# Minibinder variants against a DNA primase/polymerase domain

The binder covered a surface built around one target helix, where exposed hydrophobic side chains lay among arginines, together with neighboring strands and loops. The target was a DNA primase/polymerase bifunctional N-terminal domain-containing protein from Micromonosporaceae. All structures and effects described here were computed, and none was measured.

Target sequence: MRWTLRPFTSFERLRLRRAAGRFAGHGWPVTPGAYLAGRRFACDRAGCPTTGCHPADEHWERTASADPARIRRWWRRRPHAVLLATGHTFDALEVSAFLGLRVLGATRLHAGLGSTPPRVRGPVAVTPTARWMFLVRPGDPLRPELEERLDVVRHGPGSWVPAPPTRLPEGPVRWMVAPHECRWRLPDSYAVQAMLVDALGARRPATRALPRRPSTLHHAA

Starting binder, 63 residues: DEEAERALMLYRIVESPLPPSEQMELLERRLAELEAAGKGDSEEARVIREFLAEYEEARRARR

Co-folded model of the target and the binder:
Amino acid sequence: MRWTLRPFTSFERLRLRRAAGRFAGHGWPVTPGAYLAGRRFACDRAGCPTTGCHPADEHWERTASADPARIRRWWRRRPHAVLLATGHTFDALEVSAFLGLRVLGATRLHAGLGSTPPRVRGPVAVTPTARWMFLVRPGDPLRPELEERLDVVRHGPGSWVPAPPTRLPEGPVRWMVAPHECRWRLPDSYAVQAMLVDALGARRPATRALPRRPSTLHHAA
Amino acid sequence: DEEAERALMLYRIVESPLPPSEQMELLERRLAELEAAGKGDSEEARVIREFLAEYEEARRARR
């Protein structure tokens, strides 16, 4: 517990525990992260070299759980970051802000115009450093078009993502599309990846007047 | 991450409860600001133009 913000820390701990319990109640594996102490993360392990967001338990992958009793014990004393273990119930597709904006913003625009809404919808979280995380059904690797990009990351087995209402030094992790808005359903990963690839292909204009691609591609060259 | 923060700002315009026509007015105003600042080729400006084009096409299709 930090020396200067005890009442605030207790309230934040309860918010984090409540969120972790909600994720666990839907079968999403949770692991407690280090807790934010000022601008650095602490995990109470002696000699821990990590000052960024990280799992508090060295063996987090084995101990990650959806068990409510574990959740209550883990958040008993500290406002641990709520981390979701990926690769079992869902994967997370982490993308740059403008790529996420193209996909999700276009979806919102079409909905507001009464156009046919996109067939694929799922939870989308955003970090305060504007990394957008699309939650999807697990197991599918990135398509080649996405795999070659440095700004697209698939979080699968052995990985984790922070979840709202976790705070990072830069601010809170937030839902752009909350799980309840999707009835806690997860879309097919390749369907979401197709939207991401389409959003990349919509970028223009290539002033290369003569794209040399085979005509089997119908998106912009 | 200035560009990243601007992406969030644009998203908030299109997710807002404003009518789509008012959302487009805000996007047009932002685009004009970018062009006046010499940033007409920025990623932000390109995304705004894409949204404005989608709006215009949807309007024509309703007639």

The binder met this surface mainly with helices 1 and 3. On helix 1, Y11 lay among target L101, L104, G105, R108, W132 and M176. On helix 3, V47 and F51 covered target L101, while E43 and E50 formed salt bridges with target R102. Each mutant was compared with the reference, meaning the best design up to that point, beginning with the starting binder.

## 1. L26→K/V47→M/F51→L

L26→K/V47→M/F51→L was predicted to leave the binder holding the target less tightly. In the reference, V47 rested against target L101 and R102, and F51 against target L101 and G105. L26, on helix 2, had no lasting contact with the target.

The mutant could not be placed reliably, so its contacts were unknown. Reshaping neighboring hydrophobic residues on helix 3 may have spoiled the fit, or the lysine may have disturbed the binder's own fold.

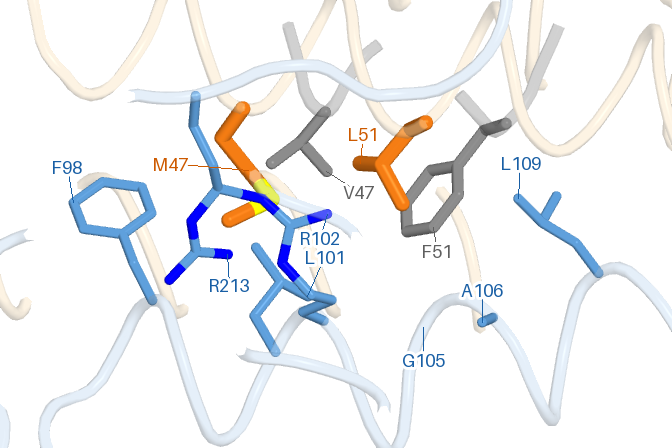
F51→L and V47→M near target L101, R102 and G105, with old side chains in gray, new ones in orange and target residues in blue. In every panel, a dashed line is a polar contact in that particular model; the text goes by what most predictions agree on, which may be fewer bonds.

## 2. F51→I

Introducing F51→I alone was expected to weaken binding. The phenylalanine on helix 3 had covered target L101 and G105, and the isoleucine mutant gave no dependable pose. Glycine leaves a shallow hollow on a helix surface, which a flat ring can cover well. A shorter, β-branched side chain probably could not fill the same space.

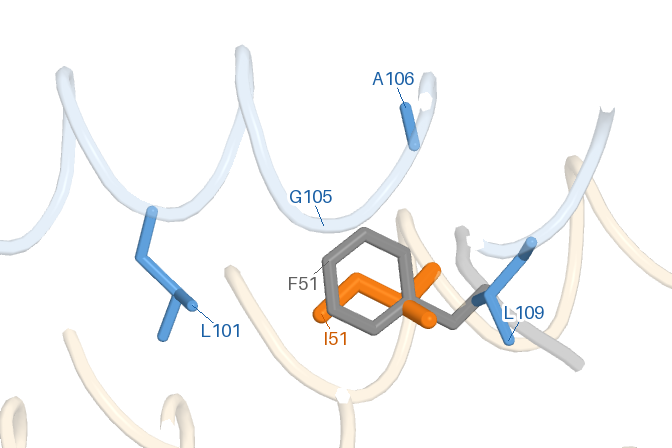
F51→I beside target L101, G105, A106 and L109.

## 3. D1→S

The computed verdict on D1→S was that it stabilized binding. At the binder's N-terminus, the aspartate had only grazed target T129, and the serine similarly grazed target P128. Such faint contacts did not explain the gain, although later models showed a hydrogen bond between the backbones of binder S1 and target P128. This mutant became the reference.

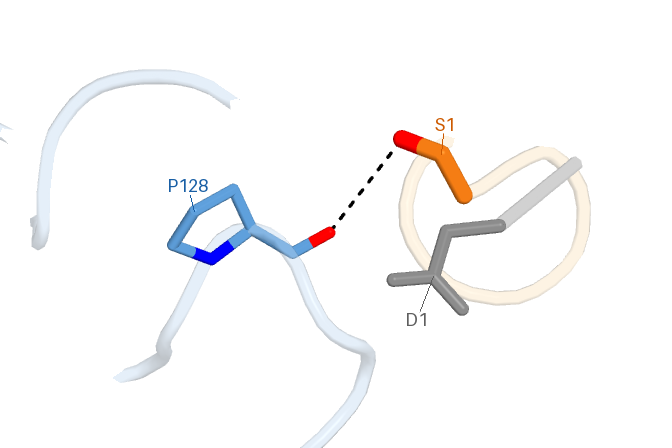
D1→S near target P128, with the old binder laid onto the new pose.

## 4. E54→I

The next edit modeled was E54→I, and it appeared to enhance binding greatly. The glutamate on helix 3 had hardly engaged target A106, L109 and H110, whereas the isoleucine packed against them. Nearby, binder F51 gained contact with target L109, and binder A58 with target L113.

A carboxylate is costly to strip of water and suits a mostly nonpolar patch poorly. Isoleucine probably buried that patch and helped this part of helix 3 settle against the target. The edit was carried forward with S1.

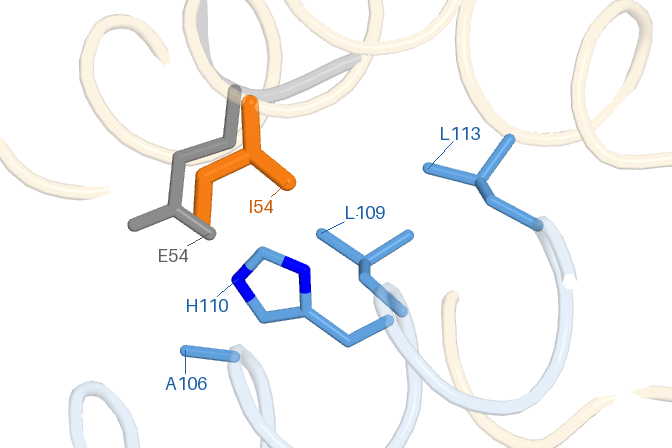
E54→I beside target A106, L109, H110 and L113.

## 5. A4→T/E44→V/Y55→M

With A4→T/E44→V/Y55→M, the complex was predicted to form far less readily. On helix 1, T4 kept the alanine's contact with target A130 and added a hydrogen bond to its backbone. On helix 3, V44 lay on target F98 as the glutamate had, and M55 met target L109 where the tyrosine had met L113.

Binder A7 lost its packing on target A97 and F98, perhaps because the larger threonine propped helix 1 away, though no edit was tested alone. Neither the new hydrogen bond nor the separation of binder R12 from the like-charged target R174 was enough to rescue the mutant.

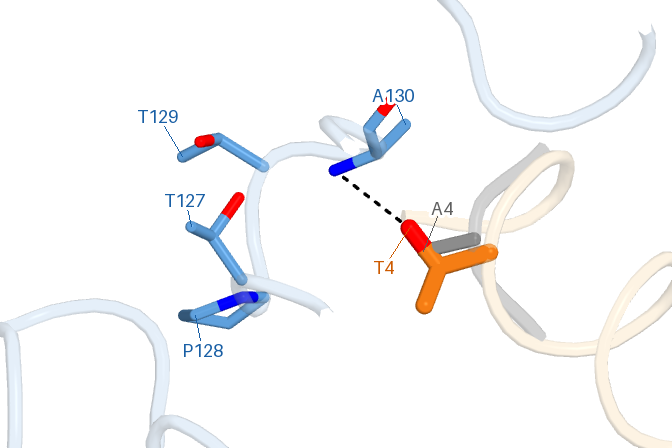
A4→T beside target T127, P128, T129 and A130.

## 6. E3→S/E50→W/R62→L

Predicted affinity following E3→S/E50→W/R62→L turned out lower. E3 on helix 1 had rested on target F98 and A130, while serine only brushed F98. On helix 3, W50 spread over target R102, A106, A199 and A202 but gave up the glutamate's salt bridge to R102. L62 lost the arginine's faint touch on target L113, and binder V14 came away from target G105.

The broader reach of tryptophan may have been a poor trade for a charge pair, although the packing lost at position 3 could equally have been responsible.

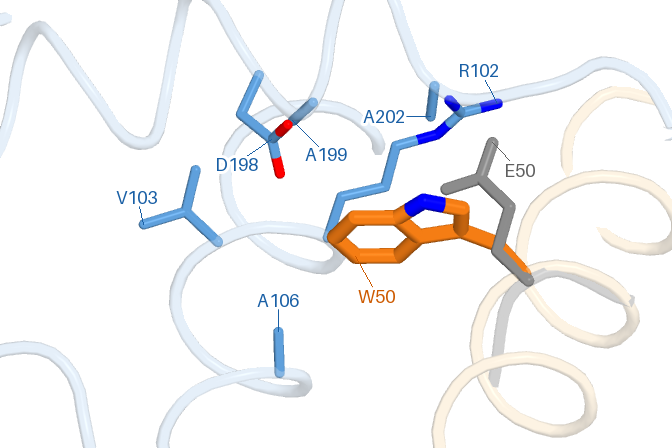
E50→W among target R102, A106, A199 and A202.

## 7. L8→E/R46→E/A58→L

In the prediction, L8→E/R46→E/A58→L left the binder holding the target more tightly. On helix 1, E8 kept the leucine's packing on target M176 and added a salt bridge to target R174. On helix 3, R46 had scarcely met target R102, whereas E46 paired with target R102 and R204. L58 reached target H110 as well as L113, which the alanine had already touched. Binder V14 and I54 lost contact with target G105 and H110, respectively.

Better charge matching with an arginine-rich surface was a plausible cause, but the credit could not be divided. All three edits entered the reference.

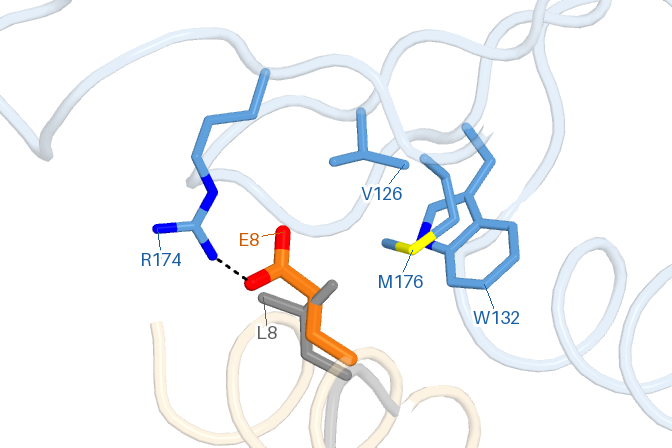
L8→E beside target V126, W132, R174 and M176.

## 8. E8→I

Adding E8→I was expected to make about no difference to binding. The isoleucine on helix 1 gave up the salt bridge to target R174, stayed on target M176 and gained target V126. This site offered both charged and nonpolar partners, and one kind of contact seemed to substitute for the other. The reference kept E8.

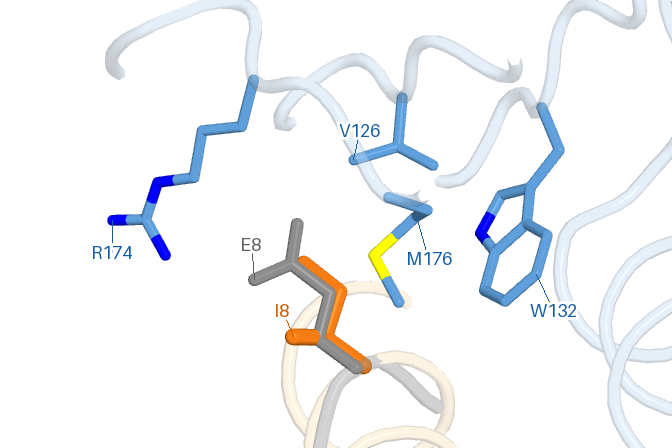
E8→I beside target V126, W132, R174 and M176.

## 9. E8→W/I54→H/R62→L

For E8→W/I54→H/R62→L, the computed verdict was a less stable complex. W8 lay across target V126, R174, W175 and M176, without the glutamate's salt bridge. H54 kept the isoleucine's contact with target L109 but lost A106, and L62 no longer grazed target L113. Elsewhere, binder E5 paired with target R174 and binder Y55 reached target L109, while binder E43 lost its bridge to target R102.

A polar histidine on the nonpolar patch was a reasonable suspect, given mutant 4, but the other edits may have contributed.

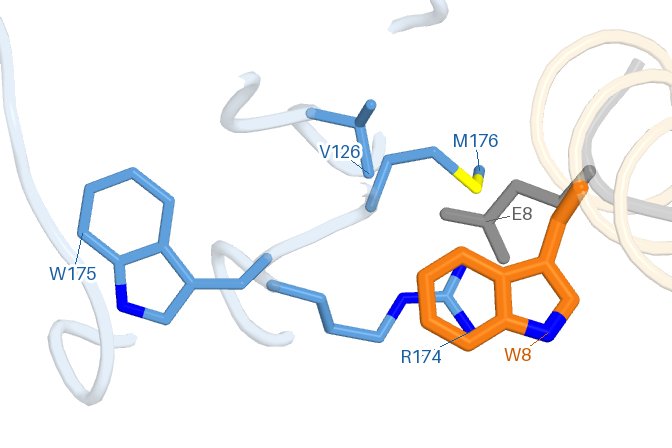
E8→W beside target V126, R174, W175 and M176.

## 10. L58→T

When L58→T was modeled, binding appeared essentially unaffected. The threonine, late in helix 3, kept contact with target L113 and lost H110. Binder I54 regained target H110, and binder V14 returned to target G105, which may have made up for the smaller side chain. L58 stayed in the reference.

Since E8 and L58 could each be replaced at little cost, R46→E became a likelier source of the gain in mutant 7, though it was never isolated.

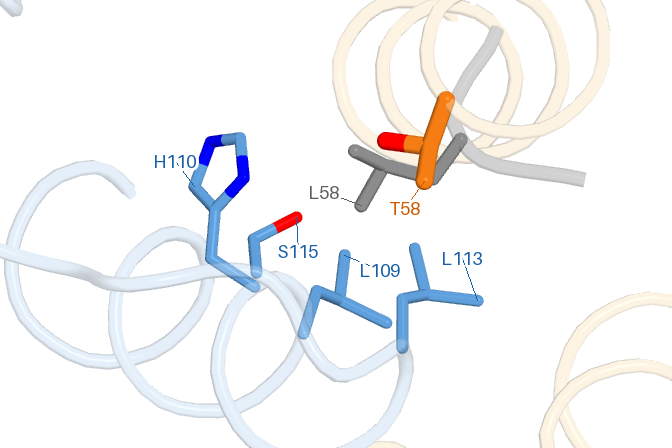
L58→T near target L109, H110, L113 and S115.

## 11. A7→S/L10→V/D41→T

Once the binder carried A7→S/L10→V/D41→T, its complex was expected to form much less readily. On helix 1, A7 had sat against target A97 and F98, and L10 against target L101. D41, in a loop, had skimmed target R204. None of the replacements held a steady contact.

The binder shifted, with A4 leaving target P128 and Y11 leaving target R108 and W132. A hydroxyl at a snug nonpolar site and a shorter side chain at position 10 may together have unseated helix 1.

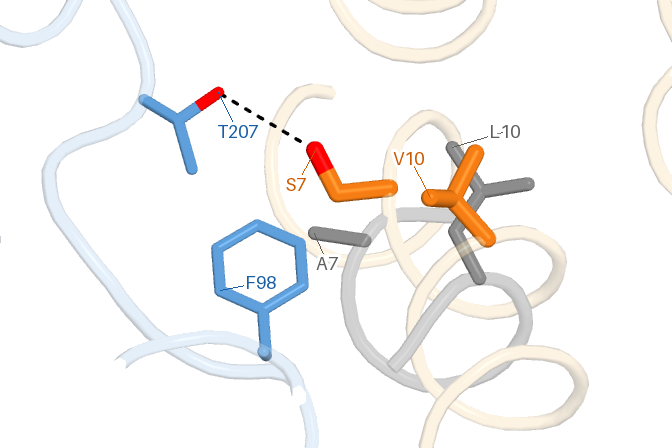
A7→S and L10→V with target F98 and T207, the old binder laid onto the new pose.

## 12. A4→E/A7→V/E46→N

Computed affinity after A4→E/A7→V/E46→N came out far lower. In the reference, A4 fitted against target P128 and A130, A7 fitted against target A97 and F98, and E46 bridged to target R102 and R204.

No trustworthy pose emerged, so any explanation rested on the old contacts. Larger side chains probably crowded the places where helix 1 ran close to the target, and neutral asparagine could not have kept the salt bridges on helix 3.

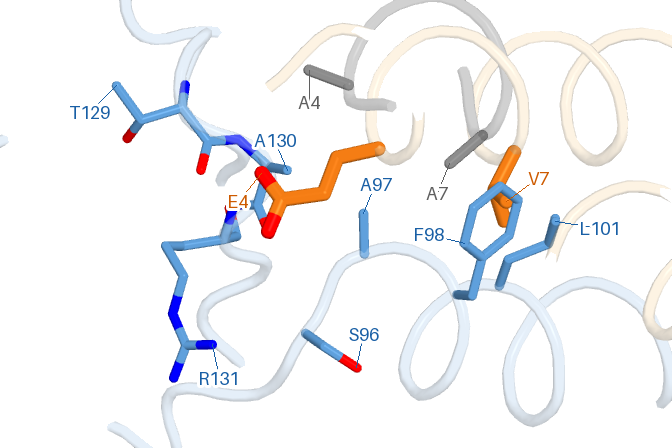
A4→E and A7→V near target A97, F98 and A130, with the mutant laid onto the earlier design's pose.

## 13. P20→D

P20→D was predicted to loosen the binder's hold on the target. The proline on helix 2 had packed against target L113, and the aspartate found no stable partner, as might be expected of a charge placed near a leucine.

Contacts also changed farther away. Binder S1 lost its backbone hydrogen bond to target P128, and binder A7 and E8 left target A97 and M176, respectively. Binder A4 gained target T129, L10 gained target F98, and the V14 backbone bonded to target R108. The proline may therefore have influenced how the whole binder sat.

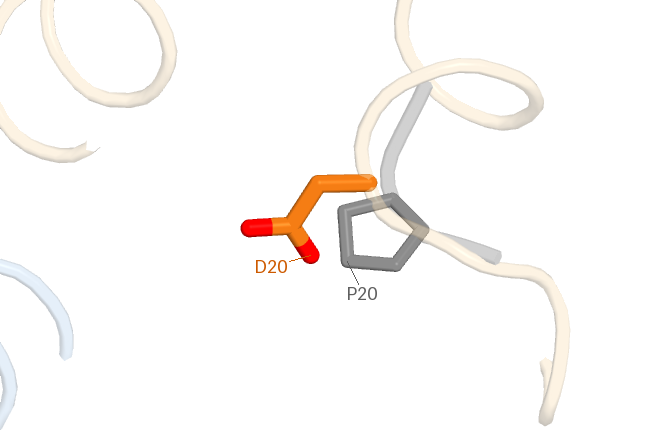
P20→D with the old binder laid onto the new pose and no target residue close enough to draw.

## 14. E15→Q/P20→L/I54→F

Adding E15→Q/P20→L/I54→F was expected to make binding much weaker. E15 on helix 1 had packed against target R108 with a backbone hydrogen bond, whereas Q15 hardly reached it. L20 lost the proline's contact with target L113. F54 met target A106 and L109, just as isoleucine had.

Binder Y11 also lost target R108, V14 lost target L109, and E43 lost its bridge to target R102. The bulkier ring might have wedged the helices apart, but losing the proline or the hold on target R108 could also have accounted for the drop.

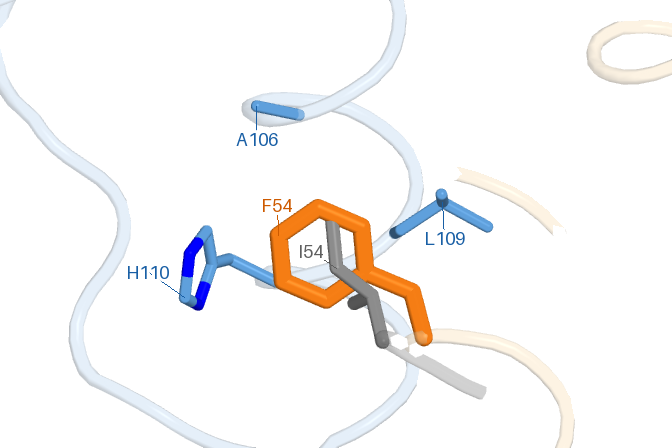
I54→F beside target A106, L109 and H110.

## 15. E43→G

E43→G was computed to be destabilizing for binding. Near the start of helix 3, the glutamate had lain against target F98 and paired with target R102 and R203. Glycine kept only a marginal touch on F98. The loss probably reflected both the missing packing and the missing charge, and glycine's low helix propensity may have added to it.

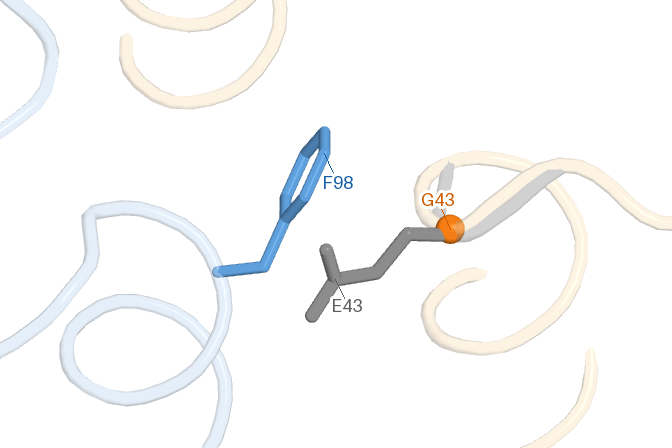
E43→G near target F98, with the old binder laid onto the new pose.

## 16. E8→F/Y11→E/F51→W

Modeled together, E8→F/Y11→E/F51→W appeared to impair binding severely. In the reference, E8 met target R174 and M176, Y11 filled the space between the target helix and target W132 and M176, and F51 covered target L101, R102, G105 and L109.

The mutant's position on the target was too uncertain to read contacts from. Putting a charge into the largely hydrophobic site of Y11 seemed the likeliest harm, and tryptophan may have been too large at position 51, but these effects were not separated.

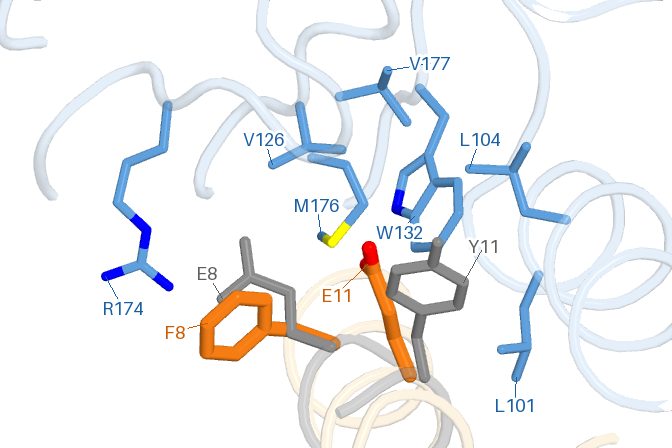
Y11→E and E8→F near target L101, L104, W132, R174 and M176, with the mutant laid onto the earlier design's pose.

## The best design

Mutant 7 ranked highest, with predicted binding far better than that of the starting binder. It carried D1→S/L8→E/R46→E/E54→I/A58→L, and its interface was modeled with confidence.

Final sequence: SEEAERAEMLYRIVESPLPPSEQMELLERRLAELEAAGKGDSEEAEVIREFLAIYEELRRARR

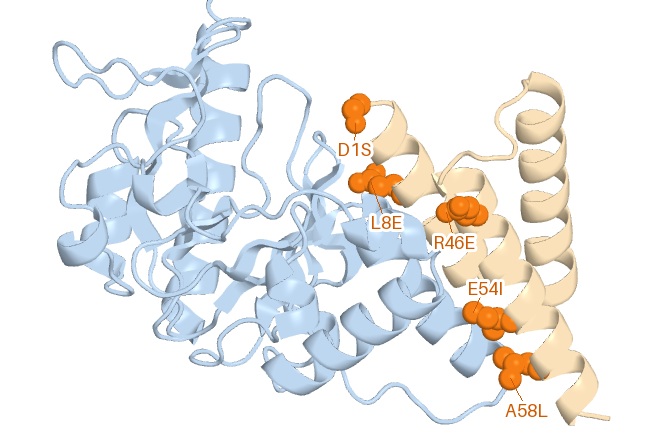
The whole final complex, with the target in pale blue, the binder in pale orange and side chains that differ from the start as orange spheres.

## What the target wants from a binder

The predictions favored a hydrophobic face fitted along the target helix. Single edits supported isoleucine at binder position 54 against target A106 and L109, phenylalanine at 51 over target L101 and G105, and proline at 20 against target L113. Combined edits suggested, less firmly, keeping the small A4 and A7, the aliphatic L10 and the aromatic Y11 on helix 1.

Beside this face, they favored glutamates at binder positions 43, 46 and 50, facing the cluster of target R102, R203 and R204, with the most direct evidence for E43. Serine was preferred to aspartate at position 1. Position 8 accepted glutamate or isoleucine, and position 58 leucine or threonine.

The predictions argued against polar or charged side chains within the hydrophobic face, extra bulk where helix 1 ran close to the target, and removal of the acids facing the target's arginine cluster.